Engineer: The target is a STAS/SEC14 domain-containing protein from an unclassified Maricaulis: MTYTVAYQSAHRSAELTHHEKVDLQEIHESRKELARVANANSTRGALINILDSEIVAAPVDIIDNVRGLIEELKPGCRLAFVAVPEAQEVISMVVTTVAHGHGAKVMGFADLDEARSWIRGASRPA

The starting binder is a nanobody: EVQLVESGGGLVQAGGSLRLSCVASGITLENDLLAWYRQPPGNERDWVATIFRDKTWYADSVKGRFTVSRDNAKNTLYLQMNSLEPEDTATYYCWDYDHKIWGQGTLVTVSS

Where do they meet?

Analyst: At a mostly helical site, with target residues P59, V60, D64 and R67 on one stretch and E89 through H100 on another. The nanobody's framework puts Y37 against V60, W47 against P59 and M93, and K63 in a salt bridge with E89. CDR1 and CDR2 cover the second stretch, with binder T50 on M93, while CDR3 reaches the first. Numbering is sequential along each chain and follows no antibody scheme. All structures and outcomes here are computed rather than measured, with binding changes reflecting how a structure prediction model rates each variant's interface.

Engineer: Each candidate is compared with the best design so far, the reference. What does F52N+K100R do to the starting design?

Analyst: It is predicted to destabilize the complex greatly. In the reference, F52 in CDR2 rests against target T97 and H100, and K100 in CDR3 forms a salt bridge with target D64. The candidate has no reliable pose. Since arginine keeps the charge, losing the nonpolar ring is the likelier cause, but the pair leaves that open.

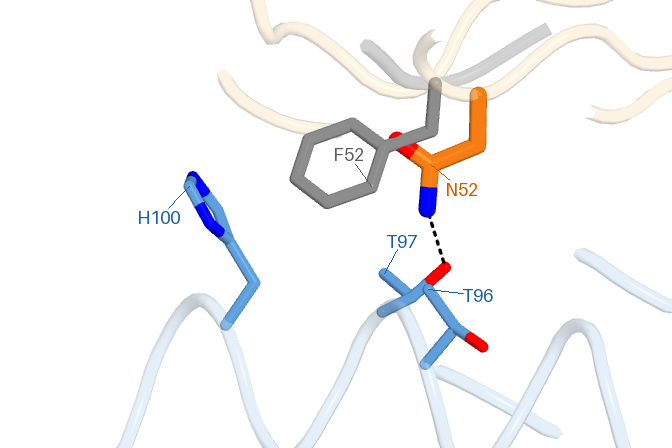
F52N is shown near target T96, T97 and H100, with the old side chain gray, the new one orange and target residues blue. Dashes in these pictures mark polar contacts in a single prediction; the discussion ignores those that don't recur across predictions.

Engineer: What about N31R+L33M, both in CDR1?

Analyst: That pair is expected to hurt badly. Binder N31 has no consistent contact, while L33 lies against target T97. The model cannot place the candidate with confidence, so there are no new contacts to show which longer side chain is responsible.

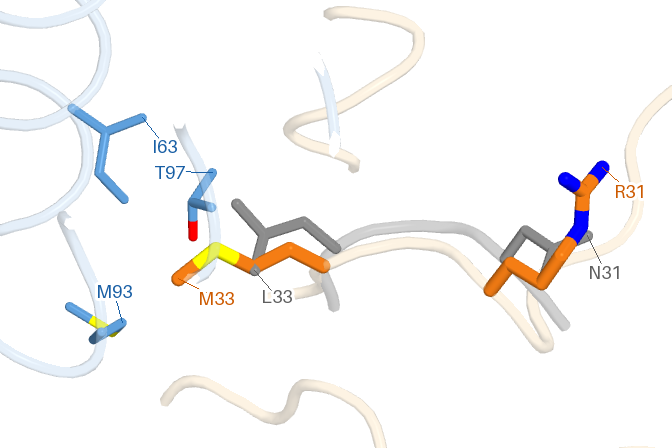
N31R+L33M is shown with target I63, M93 and T97.

Engineer: And L33A by itself?

Analyst: It is computed to be favorable and becomes the reference. Alanine only grazes target T97, and the surrounding contacts shift. Binder Y37 gains a hydrogen bond to the V60 backbone, F52 moves from target T97 to T96, and the Y97 backbone bonds to R67. Binder R53 leaves target H100, and Y97 loses its hydrogen bond to D64. The smaller side chain may let the nanobody settle more comfortably.

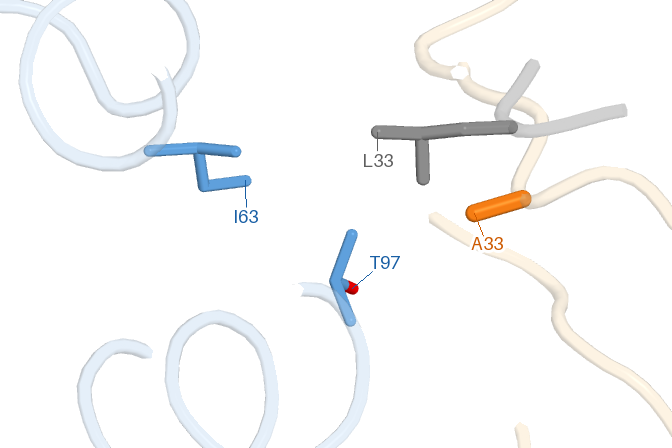
L33A is shown with target I63 and T97.

Engineer: With A33 carried forward, how does W57M in CDR2 fare?

Analyst: It is computed to be highly unfavorable. The tryptophan spreads across target E89, S92, M93 and T96 and hydrogen-bonds to S92. Methionine gives no dependable pose, which suggests that a flexible nonpolar chain cannot replace the broad ring and its hydrogen bond donor.

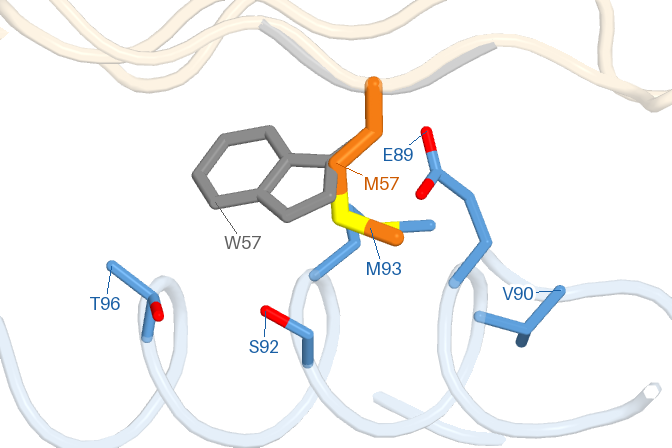
W57M is laid onto the reference pose beside target E89, V90, S92, M93 and T96.

Engineer: What does W57Q do there?

Analyst: It too is predicted to destabilize the complex severely, with no trustworthy pose. Glutamine could in principle donate a hydrogen bond to target S92, but that ability seems insufficient without tryptophan's large, flat surface.

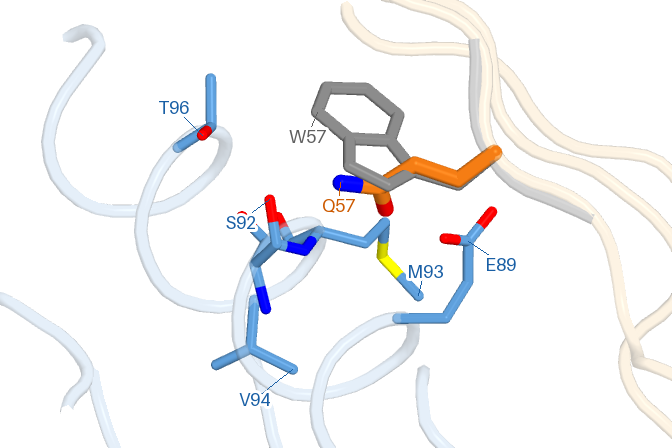
W57Q is laid onto the reference pose beside target E89, S92, M93, V94 and T96.

Engineer: How about A33G+D98G?

Analyst: It is expected to hurt a great deal. Binder A33 only brushes target T97, but D98 in CDR3 makes a salt bridge with target R67 and a hydrogen bond to H100. The candidate's placement is uncertain. Glycines remove those side chains and can loosen both loops, and either effect could matter.

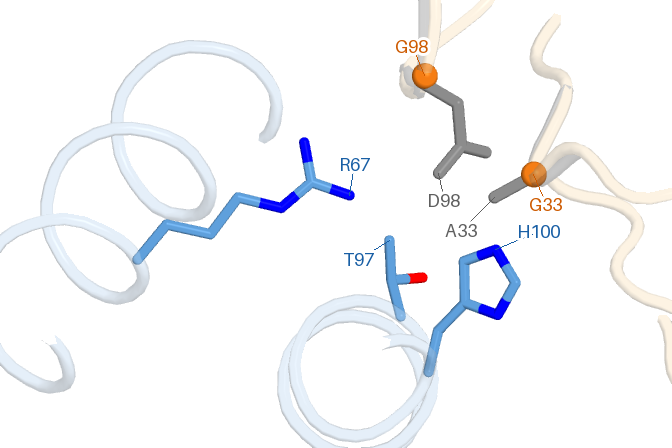
A33G+D98G is laid onto the reference pose beside target R67, T97 and H100.

Engineer: What happens with N31R+Y97D?

Analyst: The pair is predicted to stabilize the complex, and both substitutions enter the reference. In CDR3, Y97 lies against target V60, I63 and T97 and bonds to R67 through its backbone. D97 trades that for a salt bridge with R67. Binder R31 just skims target H100, where N31 has a backbone hydrogen bond. There are apparent costs: binder D98 and K100 lose their salt bridges, and K100 sits near the similarly positive R67. The new charge pair plausibly outweighs these, though this candidate does not isolate it.

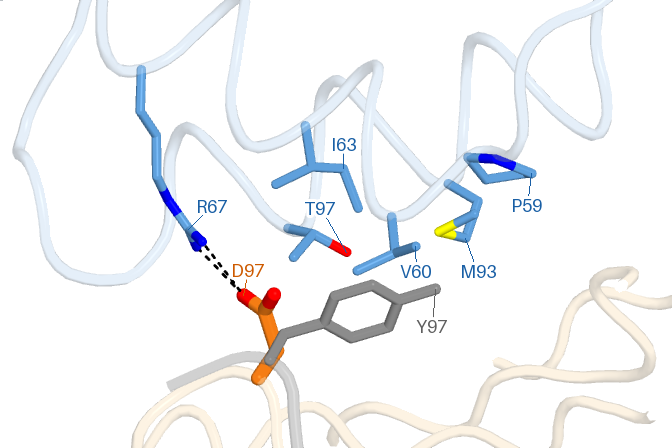
Y97D is shown with target P59, V60, I63, R67, M93 and T97.

Engineer: And A33F+D54S on that reference?

Analyst: It is computed to be unfavorable. Phenylalanine touches target T96, T97 and H100, far more than alanine reaches, while CDR2 position 54 has no lasting contact either way. The added bulk may prop the surfaces apart, although an indirect effect of D54S remains possible.

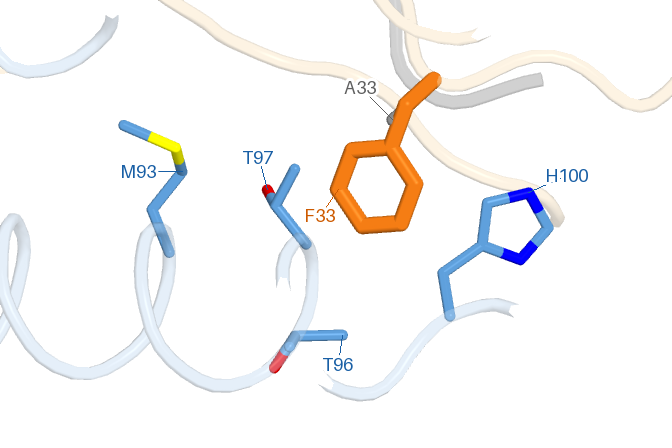
A33F is shown with target M93, T96, T97 and H100.

Engineer: What about T56I+Y58S in CDR2?

Analyst: It is predicted to be about neutral, so the reference stays. Position 56 hardly meets target E89 with either side chain. Position 58 hydrogen-bonds to E89 through its backbone, and serine keeps that bond, which probably explains why the tyrosine ring can go.

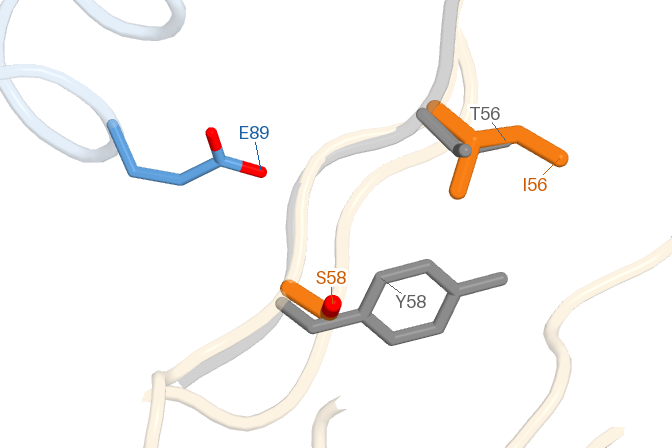
T56I+Y58S is shown with target E89.

Engineer: How does F52L compare?

Analyst: It is expected to help greatly and is carried forward. Leucine sits against target T96 and H100, just as phenylalanine does, so the contacts alone do not explain the gain. A smaller, branched nonpolar side chain may fit this part of the helix better than a rigid ring.

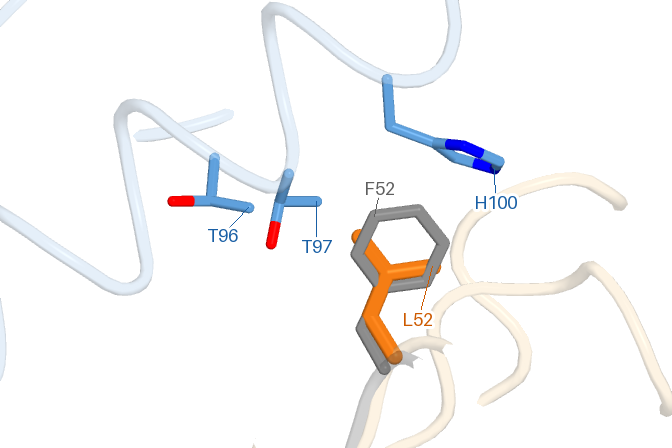
F52L is shown with target T96, T97 and H100.

Engineer: What does D32I+A33L do in CDR1?

Analyst: It is predicted to destabilize the complex sharply. I32 gives up the aspartate's faint contact with target H100, while L33 presses on target T97 and H100, which alanine merely brushes. Elsewhere, binder R31 loses the backbone hydrogen bond it makes to H100 in the current reference, Y37 loses its bond to V60, and W47 leaves V90. Leucine may be acting as a wedge, consistent with L33A, but D32I could contribute.

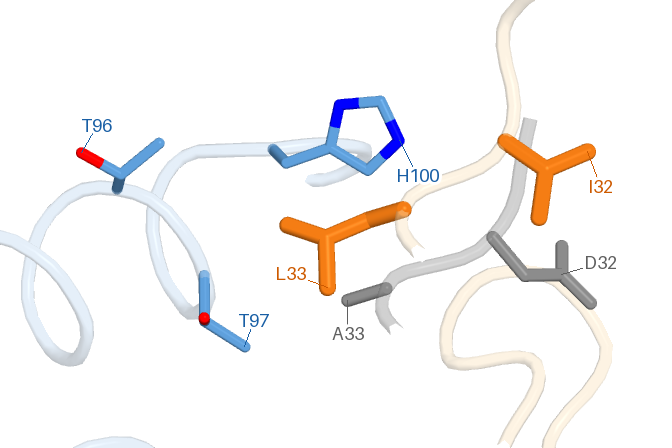
D32I+A33L is shown with target T96, T97 and H100.

Engineer: And D98Y in CDR3?

Analyst: Binding is computed to be essentially unchanged, and the reference keeps D98. The aspartate hydrogen-bonds to target H100, whereas tyrosine finds no consistent partner. That bond seems to add little in this setting.

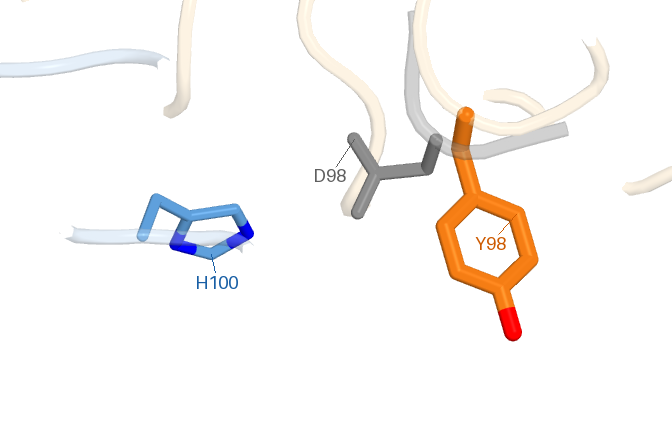
D98Y is shown with target H100.

Engineer: How does T50F+W57T fare?

Analyst: It is expected to hurt severely. Both CDR2 residues contact target M93 in the reference, and the candidate has no reliable pose. Threonine cannot cover tryptophan's patch, and a ring at 50 evidently does not compensate. Losing W57 could account for the result, given the other substitutions there, so T50F cannot be judged separately.

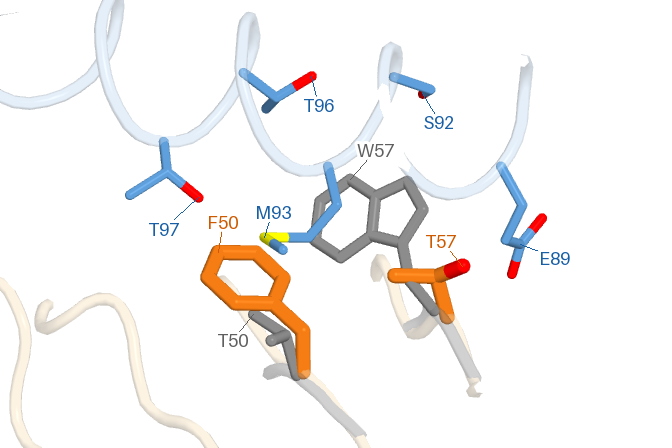
T50F+W57T is laid onto the reference pose beside target E89, S92, M93, T96 and T97.

Engineer: What about L52D?

Analyst: It is computed to be strongly unfavorable. Aspartate makes a hydrogen bond to target H100 but gives up leucine's packing against T96 and H100. Stripping water from a charged group is costly, and that bond probably cannot repay it. A preference for nonpolar side chains here also fits the candidate containing F52N.

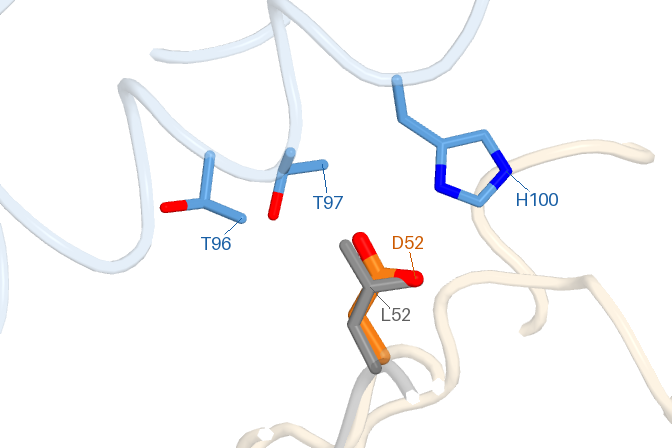
L52D is shown with target T96, T97 and H100.

Engineer: What if A33L+D97Y restores those starting residues?

Analyst: That is predicted to destabilize the complex heavily. Binder L33, Y97 and D98 all rest on target H100, and the first two also on T97. Y97 hydrogen-bonds to target R67 and the T97 backbone, but the salt bridge is gone. The same R31, Y37 and W47 contacts disappear as with D32I+A33L, which points to the shared leucine for that part. Extra local contacts can come at the expense of the wider fit.

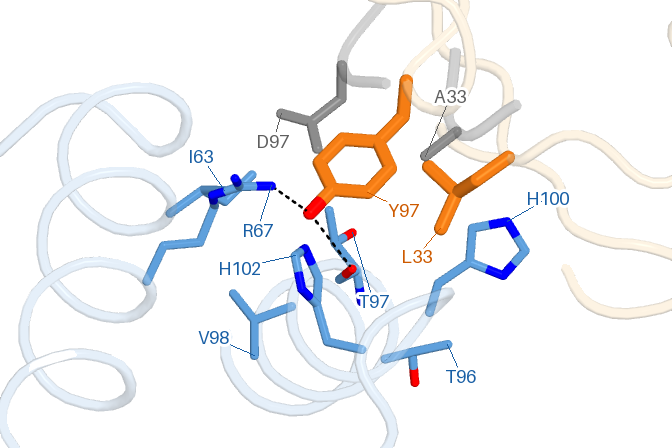
A33L+D97Y is shown with target I63, R67, T96, T97, V98, H100 and H102.

Engineer: And D97N alone?

Analyst: It is expected to hurt greatly. Binder D97 pairs with target R67 and lies against T97, whereas the asparagine candidate cannot be placed confidently. Asparagine has nearly the same shape without the charge, so the negative charge is probably what matters.

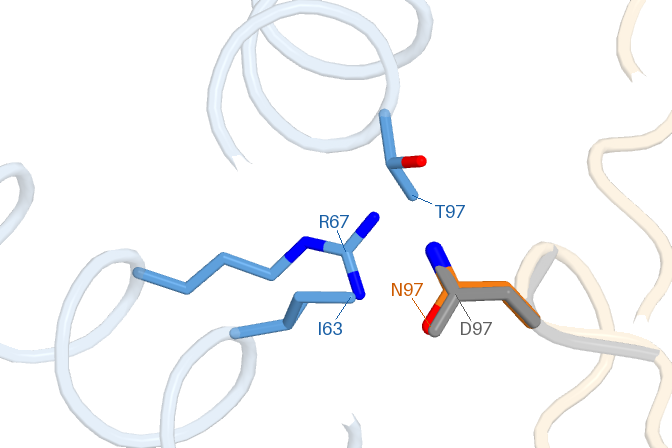
D97N is laid onto the reference pose beside target I63, R67 and T97.

Engineer: How does D97L compare with the reference?

Analyst: It is computed to be very unfavorable. Leucine rests against target I63 and cannot form the salt bridge. Binder D98 takes over the pairing with target R67 and loses its hydrogen bond to H100. A neighboring charge apparently does not make up for the one at 97.

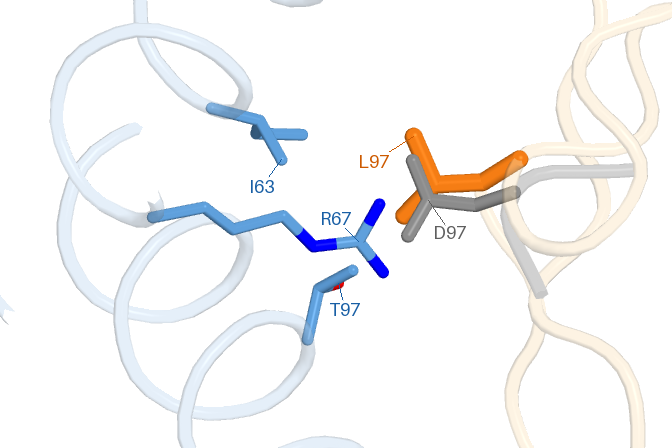
D97L is shown with target I63, R67 and T97.

Engineer: What does R31S do in CDR1?

Analyst: It is predicted to make little difference, so R31 stays. Serine keeps the backbone hydrogen bond to target H100, and binder R53 gains a hydrogen bond to the same histidine. The arginine side chain looks dispensable, which supports Y97D as the useful half of N31R+Y97D.

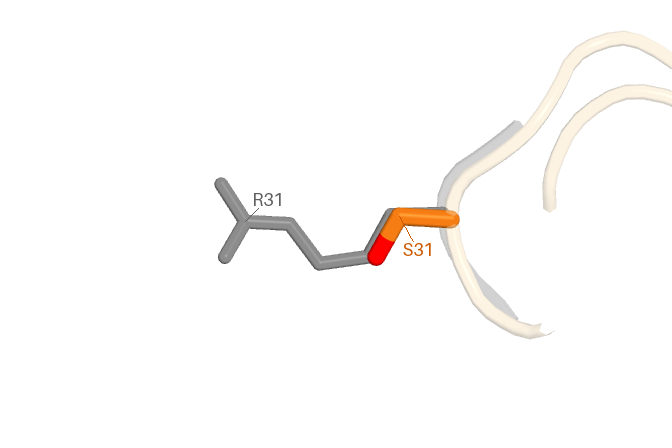
R31S is shown with no target residue close enough to be drawn.

Engineer: Which design is best overall?

Analyst: The one carrying N31R+L33A+F52L+Y97D. It is predicted to form a far more stable complex than the starting design, with a confidently modelled interface. Its sequence is: EVQLVESGGGLVQAGGSLRLSCVASGITLERDALAWYRQPPGNERDWVATILRDKTWYADSVKGRFTVSRDNAKNTLYLQMNSLEPEDTATYYCWDDDHKIWGQGTLVTVSS

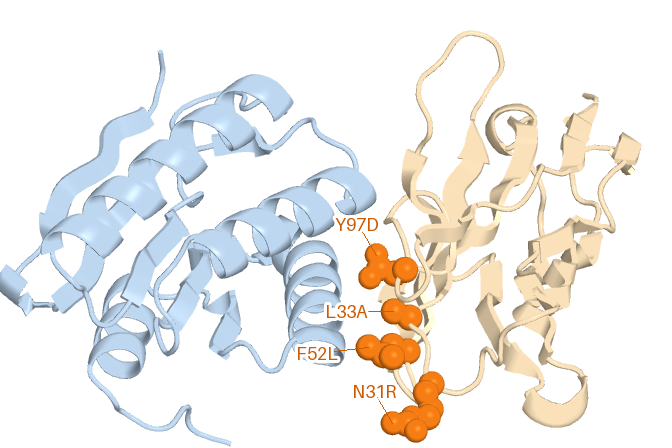
The final complex has the target in pale blue, the binder in pale orange and the side chains that differ from the start as orange spheres.

Engineer: So what does this target want from a binder?

Analyst: The predictions favor tryptophan at binder position 57, spanning target E89, S92, M93 and T96. They favor leucine at 52 against target T96 and H100, aspartate at 97 to pair with target R67, and a small alanine at 33, which seems to leave room for the rest to fit.

Around these, binder Y37, W95 and W102 contact target V60, W47 covers P59, V90 and M93, T50 meets M93, and K63 and the backbone of 58 hold E89. None of those is varied alone, so their importance is inferred from the modelled structure. The side chains at binder positions 31, 56, 58 and 98 tolerate the substitutions seen in the neutral candidates.

The predictions argue against replacing W57, putting a polar or charged residue at 52, removing the charge at 97, adding bulk at 33, or placing glycines at 33 and 98 together.